# A minibinder against a Rhodobacterales SCP domain

The starting design was a 72-residue helical minibinder set against an SCP domain-containing protein from Rhodobacterales. Every structure and binding outcome here was computed; none was measured.

Target sequence: MAAVGQDVADRGQAALAWINAFRAKEGRAPLDVSRDLTRAAAAHATDMARKGYFSHSGSDGSSIADRARRAGYRFCFIAENIAKGQRGLEGVLTGWAGSPGHRKNMLAPEAESVALVEAPGRIWVMMLGRDGC

Starting binder: MKMSEHDKKQLLFMIKAIPSEEHREKFLEVFEENKDKTMDEMFEAFDALFKELGYSEEEMNQIYLYLGDGPQ

Modelled complex:
């Protein structure tokens, strides 16, 4: 049996140019990838994939904020976009950008950090935040 | 990693968002053929049908948004 790595793929760095170009068109400051938010996003994506649910609420009742705190992210701003089914990175990003609530999160003027992960079943989790407050 | 009942309900909801009644019927057939498989296998089957029916990548992804519901 071959060794299997993580089931979750970190897409944040690959997405960063697209996200920051999108933000720049709307007059927003660029984001950087956060390792802490990536851990939080990966944990939630894994949980949804393994337990077969789709929600901003974790299977343990955790909120977006709870999961960010557990990952060590001391935030003053936090937001999450989730998606299921989209093919590829550009597909999910353009889908969120065309959805008013998801778009609002991507363009949050408060945000300085981003994470984006993909889990089996085409489950996507993006987190945006600002820490150090 | 078979689809959960929650996954199946979301797929059926998404199918209702497809604009063409004829296309919805075809997606329901594919759903029935694949509902005991993984979510990834279902998506592969849906992708193939979307392409056969002439949907663009953008149109496919817009319909898939109905699985992912609302902003945070």
């Amino acid at each position: 049996m071959a060794a299997v790595g993580q089931d979750v793929a970190d897409r944040g760095q690959a997405a960063l140019a697209w996200i920051n170009a999108f933000r720049a068109k709307e007059g927003r400051a660029p984001l950087d990838v956060s390792r802490d938010l990536t851990r939080a996003a990966a944990a939630h994506a894994t949980d949804m994939a393994r337990k077969g649910y789709f929600s901003h609420s974790g299977s343990d009742g955790s909120s977006i904020a709870d999961r960010a705190r557990r990952a060590g992210y001391r935030f003053c701003f936090i937001a999450e976009n989730i998606a299921k089914g989209q093919r590829g990175l550009e597909g999910v990003l353009t889908g969120w950008a065309g959805s008013p609530g998801h778009r609002k999160n991507m363009l949050a003027p408060e945000a300085e950090s981003v994470a984006l992960v993909e889990a089996p079943g085409r489950i996507w989790v993006m987190m945006l935040g600002r820490d150090g407050c | 990693m078979k689809m959960s009942e929650h996954d199946k309900k979301q797929l059926l909801f998404m199918i209702k968002a497809i604009p063409s009644e004829e296309h919805r019927e075809k997606f329901l057939e594919v759903f029935e053929e694949n509902k005991d498989k993984t979510m990834d296998e279902m998506f592969e089957a849906f992708d193939a049908l979307f392409k056969e029916l002439g949907y663009s990548e953008e149109e496919m992804n817009q319909i898939y948004l109905y699985l992912g519901d609302g902003p945070q």

The binder's third and fourth helices lay across the target loop from Lys84 to Arg87, with the third also reaching target Gly121 and Arg122. Binder Asp7 formed a salt bridge with target Lys84, and binder Asp47 and Glu57 did so with target Arg87. The binder's N-terminal end rested by target Gly52 and Tyr53, and its C-terminal tail by target His56, Gly101 and His102.

## Helices 3 and 4 around target Arg87

E57P was predicted to destabilize the complex severely relative to the starting design. Binder Glu57 had paired with target Arg87, and the mutant could not be placed reliably. Proline removes both the charge and a backbone NH within helix 4, and either loss may have mattered.

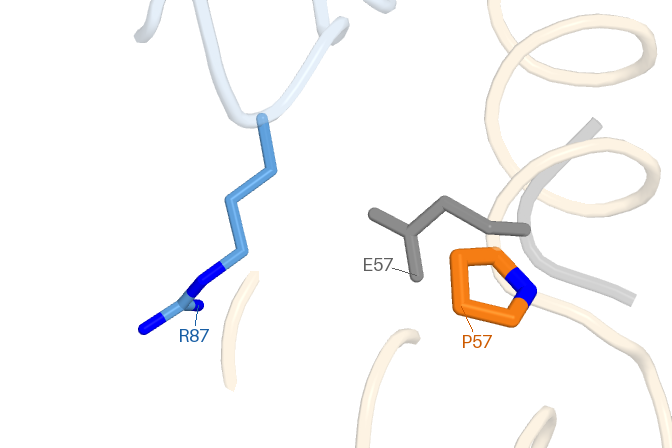
E57P beside target Arg87, with the old side chain in gray, the new one in orange and the target in blue. Only one of the repeated predictions is pictured each time, with dashes for its possible hydrogen bonds; the text counts only contacts that most of the models share.

K51F was expected to enhance affinity and became the current lead. Binder Lys51 had held a positive charge near target Arg87, whereas phenylalanine packed against the arginine. The swap probably relieved repulsion while offering a ring that suits a guanidinium group.

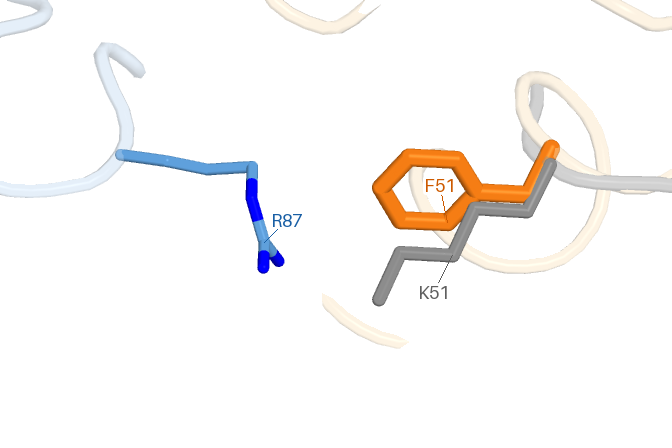
K51F beside target Arg87.

With M60D, affinity was expected to fall. Binder Met60 had only grazed target Arg87. Aspartate made a salt bridge to it, but binder Glu57 lost its own bridge and binder Phe51 its packing. The new acid seemed to compete for an arginine that already had partners.

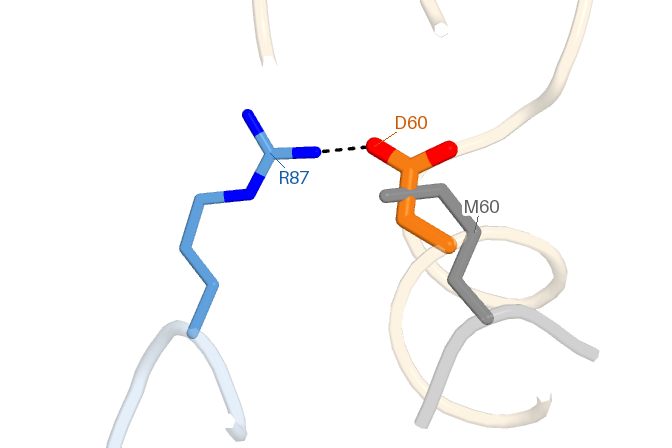
M60D and target Arg87.

Y64Q was predicted to destabilize the complex greatly. Binder Tyr64 had lain against target Gly85, while glutamine found no lasting contact. The binder shifted, and its Asn61 stopped packing against target Gln86. Glycine leaves backbone exposed, which a flat ring probably covered better than a flexible amide.

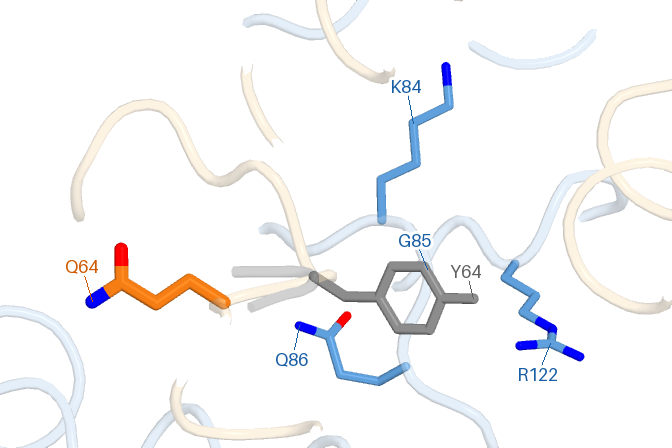
Y64Q with target Lys84, Gly85, Gln86 and Arg122.

F51Y was expected to reduce affinity. Packing between binder Phe51 and target Arg87 gave way to a hydrogen bond from the tyrosine. That bond, which has to compete with water, was apparently worth less than the packing, so phenylalanine stayed.

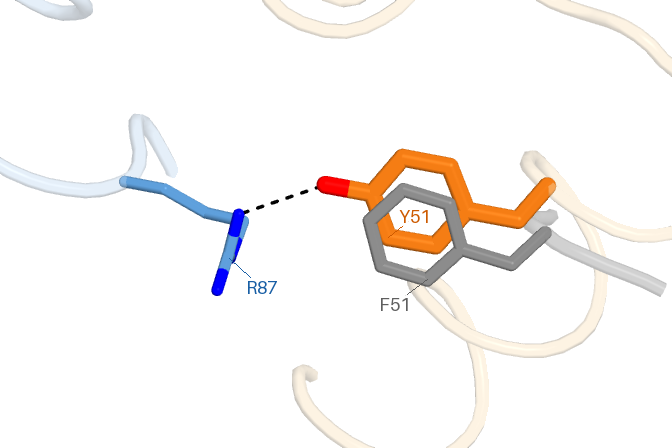
F51Y next to target Arg87.

## The tail and the helical face

D69I was predicted to stabilize the complex and joined K51F in the current lead. Binder Asp69 had lacked a steady partner. Isoleucine packed against target Gly95, Trp96 and His102, and its backbone hydrogen-bonded to that histidine. The pose shifted, bringing binder Leu65 onto target Gln86 while binder Ser4 and His6 left target Gly52 and Tyr53. This partly aromatic patch probably suited a hydrocarbon better than a carboxylate.

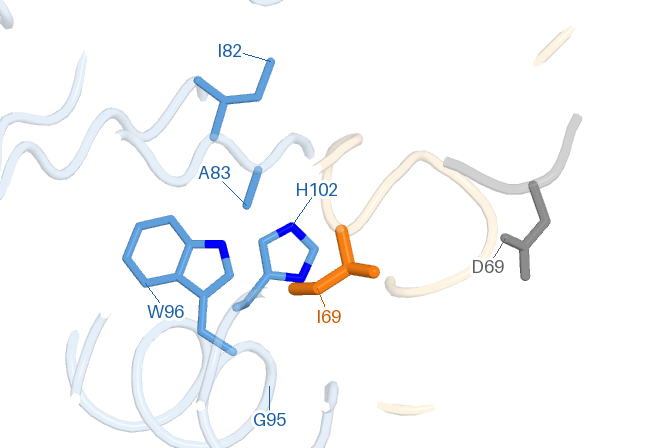
D69I with target Gly95, Trp96 and His102, the old binder overlaid on the new pose.

The mutant Q10Y/E57K/Y64V was expected to reduce affinity sharply. Binder Tyr10 gained contacts with target Lys84, and binder Val64 touched target Gly85 and Gln86, but the salt bridge from binder position 57 to target Arg87 vanished and the pose moved. Charge reversal was a plausible cause, though it could not be separated from the other swaps.

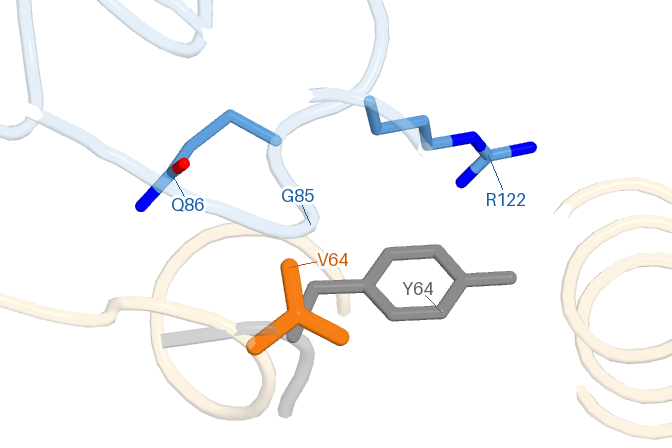
Y64V with target Gly85, Gln86 and Arg122.

For M39Q/D47E/Q72I, the prediction was a heavily destabilized complex. In the current lead, binder Met39 skimmed target Lys84 and Gly121, binder Asp47 bridged target Arg87 and Arg122, and binder Gln72 hydrogen-bonded to the backbone of target Gly101 and His102. The mutant gave no trustworthy pose, leaving the responsible swap unknown.

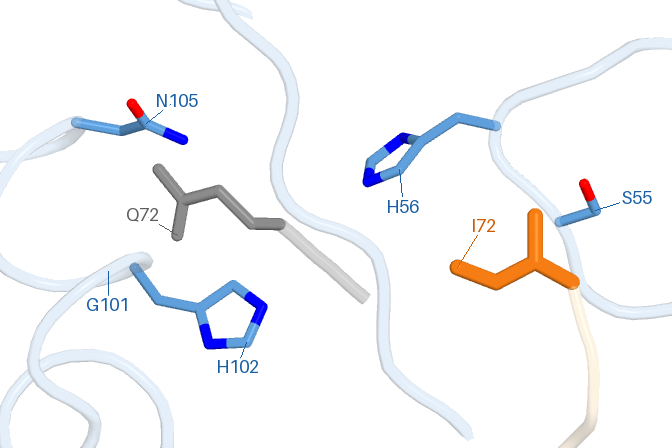
Q72I near target His56, Gly101 and His102, the mutant overlaid on the earlier pose.

## The end of helix 4 and the target's Lys84 loop

G68F was expected to reduce affinity. Binder Gly68 had shared a backbone hydrogen bond with target Lys84. Phenylalanine spread over target Ala83, Gln86, Gly95, Trp96 and His102, but binder Ile69 lost its hold on target Gly95 and Trp96. In this setting, the new packing apparently did not repay what it displaced.

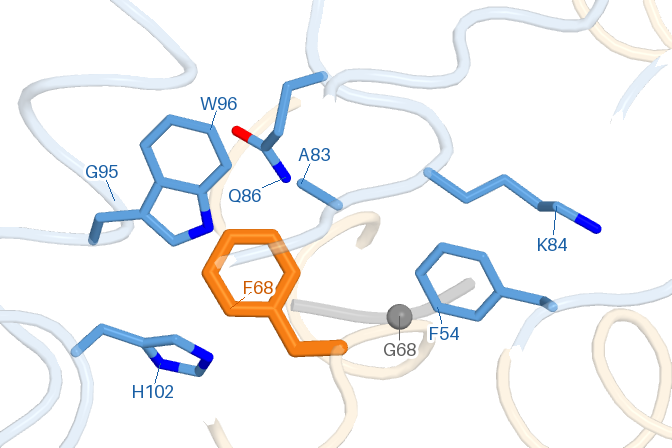
G68F among target Ala83, Lys84, Gln86, Gly95, Trp96 and His102.

Q10D/M39H/N61Y was predicted to destabilize the complex badly, and no dependable pose emerged. Binder Gln10 and Met39 had made little contact, whereas binder Asn61 had both packed against and hydrogen-bonded to target Gln86 and Arg87. Replacing that compact amide with a bulky ring was a likely cause, but was never tested alone.

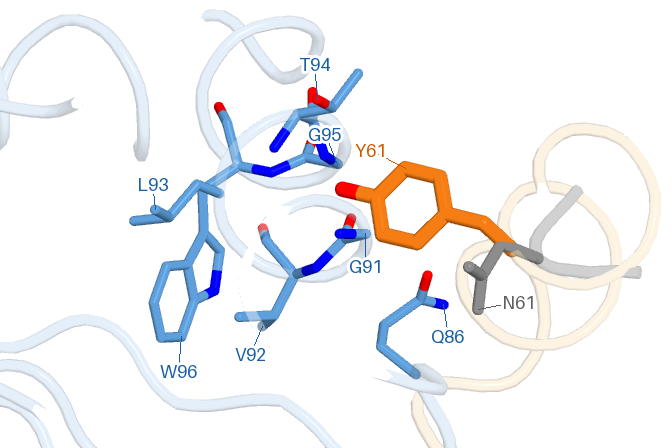
N61Y near target Gln86, Gly91 and Gly95, the mutant overlaid on the earlier pose.

M39Y/G68D/G70I came with a large expected reduction in affinity and no credible placement. Binder Gly68 and Gly70 had made backbone hydrogen bonds to target Lys84 and Ile82, respectively. Added side chains may have obstructed this close approach, although the tyrosine at binder position 39 could also have contributed.

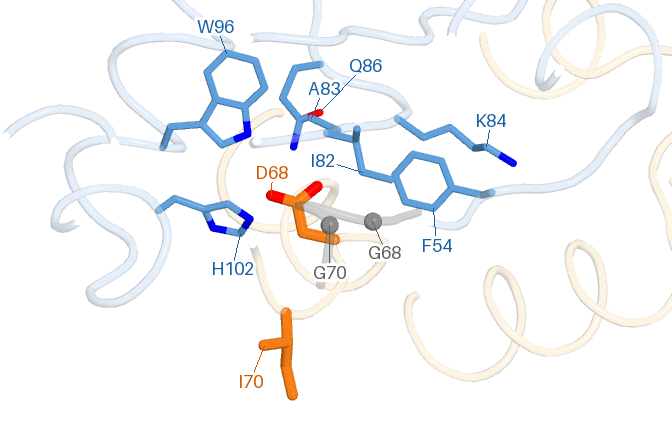
G68D and G70I with target Ile82, Lys84, Trp96 and His102.

G68I was predicted to destabilize the complex. Where glycine had bonded to the backbone of target Lys84, isoleucine packed only against target His102, and binder Ile69 again left target Gly95 and Trp96. The branched side chain seemed to disturb its neighbour while covering little itself.

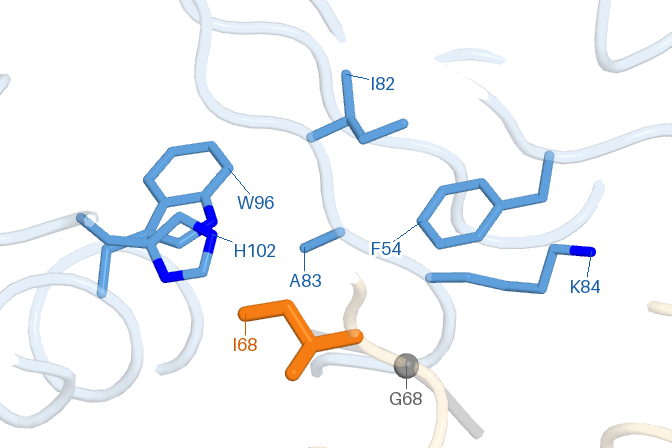
G68I with target Lys84, Trp96 and His102.

L67P was expected to reduce affinity steeply. Binder Leu67 had merely brushed target Lys84 and Gly85, and proline made no steady contact. Yet the pose shifted, costing binder Gly68 its backbone bond and binder Ile69 its packing against target Gly95 and Trp96. Proline probably distorted the helical turn that positioned them.

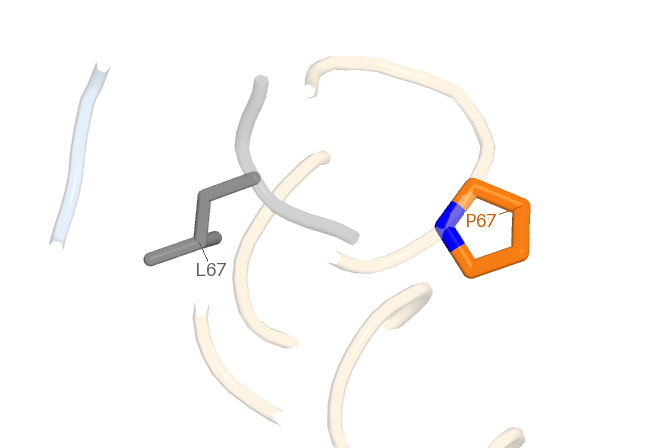
L67P with the old binder overlaid on the new pose and no target residue near enough to draw.

## The target's Gly121 loop and Trp96 patch

The swap D40M was predicted to destabilize the complex strongly. Binder Asp40 had rested against target Pro120 and hydrogen-bonded to the backbone of target Gly121. Methionine leaned on target Arg122 instead, and binder Asn61, Leu65 and Gly68 lost contacts too. The short polar side chain may have helped keep the wider interface aligned.

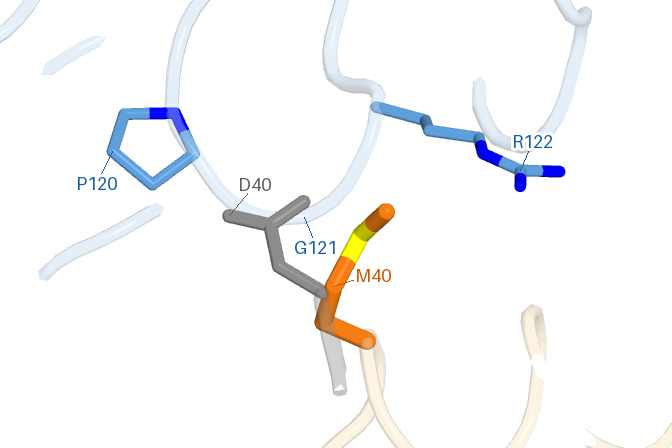
D40M with target Pro120, Gly121 and Arg122.

Y64Q/I69V/P71A was expected to reduce affinity drastically, and its pose was left unresolved. The swaps altered binder Tyr64 over target Gly85, binder Ile69 over the target's Trp96 patch, and binder Pro71 against target Phe54, His56 and Ile82. Y64Q alone had already fared very poorly in an earlier lead, so the cost of the two smaller side chains remained unclear.

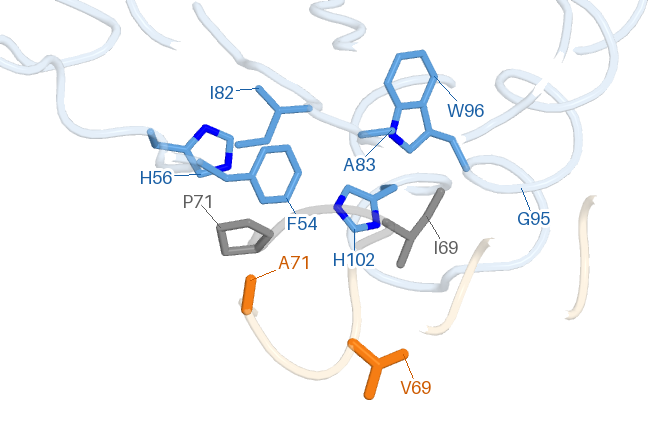
P71A and I69V near target Phe54, His56, Ile82 and Trp96, the mutant overlaid on the earlier pose.

## Helix 1 and the surface around target Phe54

H6Y/D7E/G68F was predicted to stabilize the complex and became the current lead. Binder Tyr6 packed against target Tyr53 and Phe54, where histidine had made no stable contact. Binder Glu7 kept the salt bridge to target Lys84 and also reached target Gly52. Binder Phe68 traded the glycine's backbone bond for packing against target Ala83 and Trp96, again at the expense of binder Ile69. Since G68F alone had been unfavorable, one or both helix 1 swaps probably made the difference, directly or by changing how the ring sat.

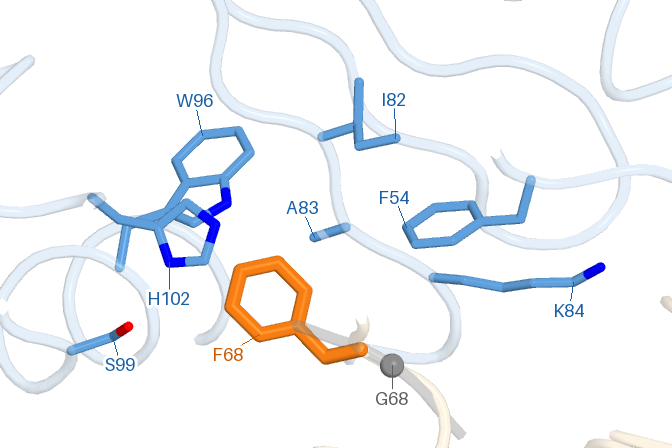
G68F with target Phe54, Ala83, Trp96 and His102.

Y6I/Q10E/P71H was expected to enhance affinity, and all three swaps were carried forward. Binder Ile6 gave up the tyrosine's packing and only grazed target Gly52 and Tyr53. Binder Glu10 turned a hydrogen bond with target Lys84 into a salt bridge. Where proline had lightly touched target His56 and His102, binder His71 hydrogen-bonded to both through its backbone. It also packed against target Phe54 and Ile82 and bonded to the backbone of that phenylalanine. These gains plausibly outweighed the lost packing, though none was isolated.

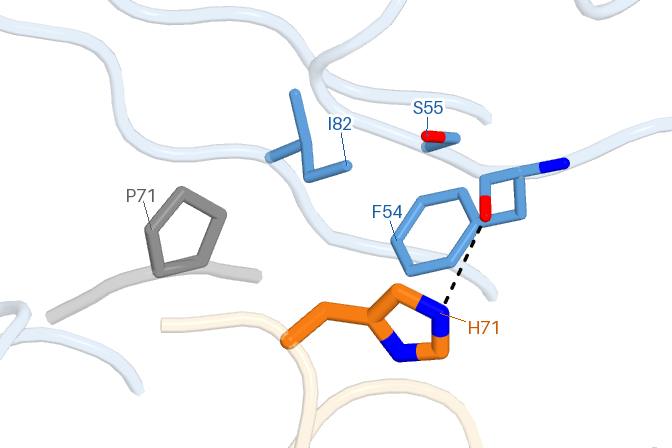
P71H with target Phe54, Ser55 and Ile82, the old binder overlaid on the new pose.

L11Y/Y64F/F68L was predicted to destabilize the complex greatly. Binder position 11 had no steady target contact before or after. Binder Phe64 still covered target Gly85 but lacked the tyrosine's contact with target Arg87. Binder Leu68 kept target Ala83 and His102 while losing target Phe54, Gln86 and Trp96. Reduced coverage could explain the result, as could an effect of Tyr11 on the binder's own fold.

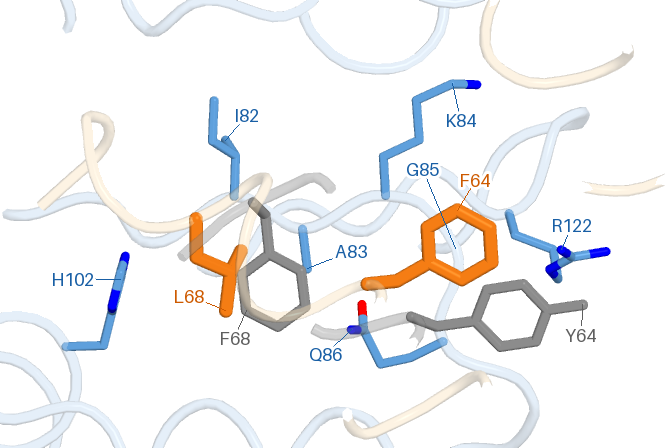
F68L and Y64F with target Ala83, Gly85, Gln86 and His102.

## The whole interface

The best design was the lead produced by Y6I/Q10E/P71H. It differed from the start by H6I/D7E/Q10E/K51F/G68F/D69I/P71H, had a confidently modelled interface, and was expected to have far higher affinity.

Final binder: MKMSEIEKKELLFMIKAIPSEEHREKFLEVFEENKDKTMDEMFEAFDALFFELGYSEEEMNQIYLYLFIGHQ

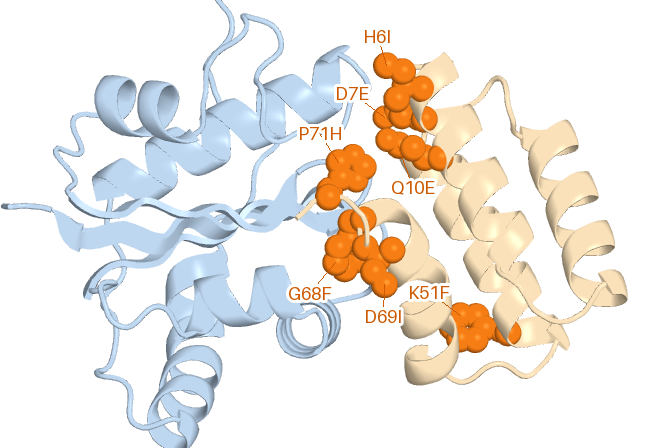
The final complex, with the target in pale blue, the binder in pale orange and side chains that differ from the start as orange spheres.

The predictions favored well-placed acids against the target's basic residues: binder Glu7 and Glu10 at target Lys84, binder Asp47 at target Arg87 and Arg122, and binder Glu57 at target Arg87. Binder Phe43 and Tyr64 laid aromatic rings over target Gly85, while the compact, polar binder residues Asp40 and Asn61 hydrogen-bonded to target backbone. At binder position 51, phenylalanine was preferred to lysine or tyrosine.

The target's Trp96 patch favored nonpolar cover, supplied first by binder Ile69 and later by binder Phe68, which was accepted only alongside helix 1 swaps. Binder His71 combined packing and hydrogen bonding near target Phe54. Binder Phe51 and Ile69 were retained but were no longer among the final model's main contacts.

The predictions argued against proline in helix 4, an extra acid at binder position 60, methionine at 40, glutamine at 64 and isoleucine at 68. Several unfavorable swaps made new contacts, so each gain was best weighed against the contacts it displaced.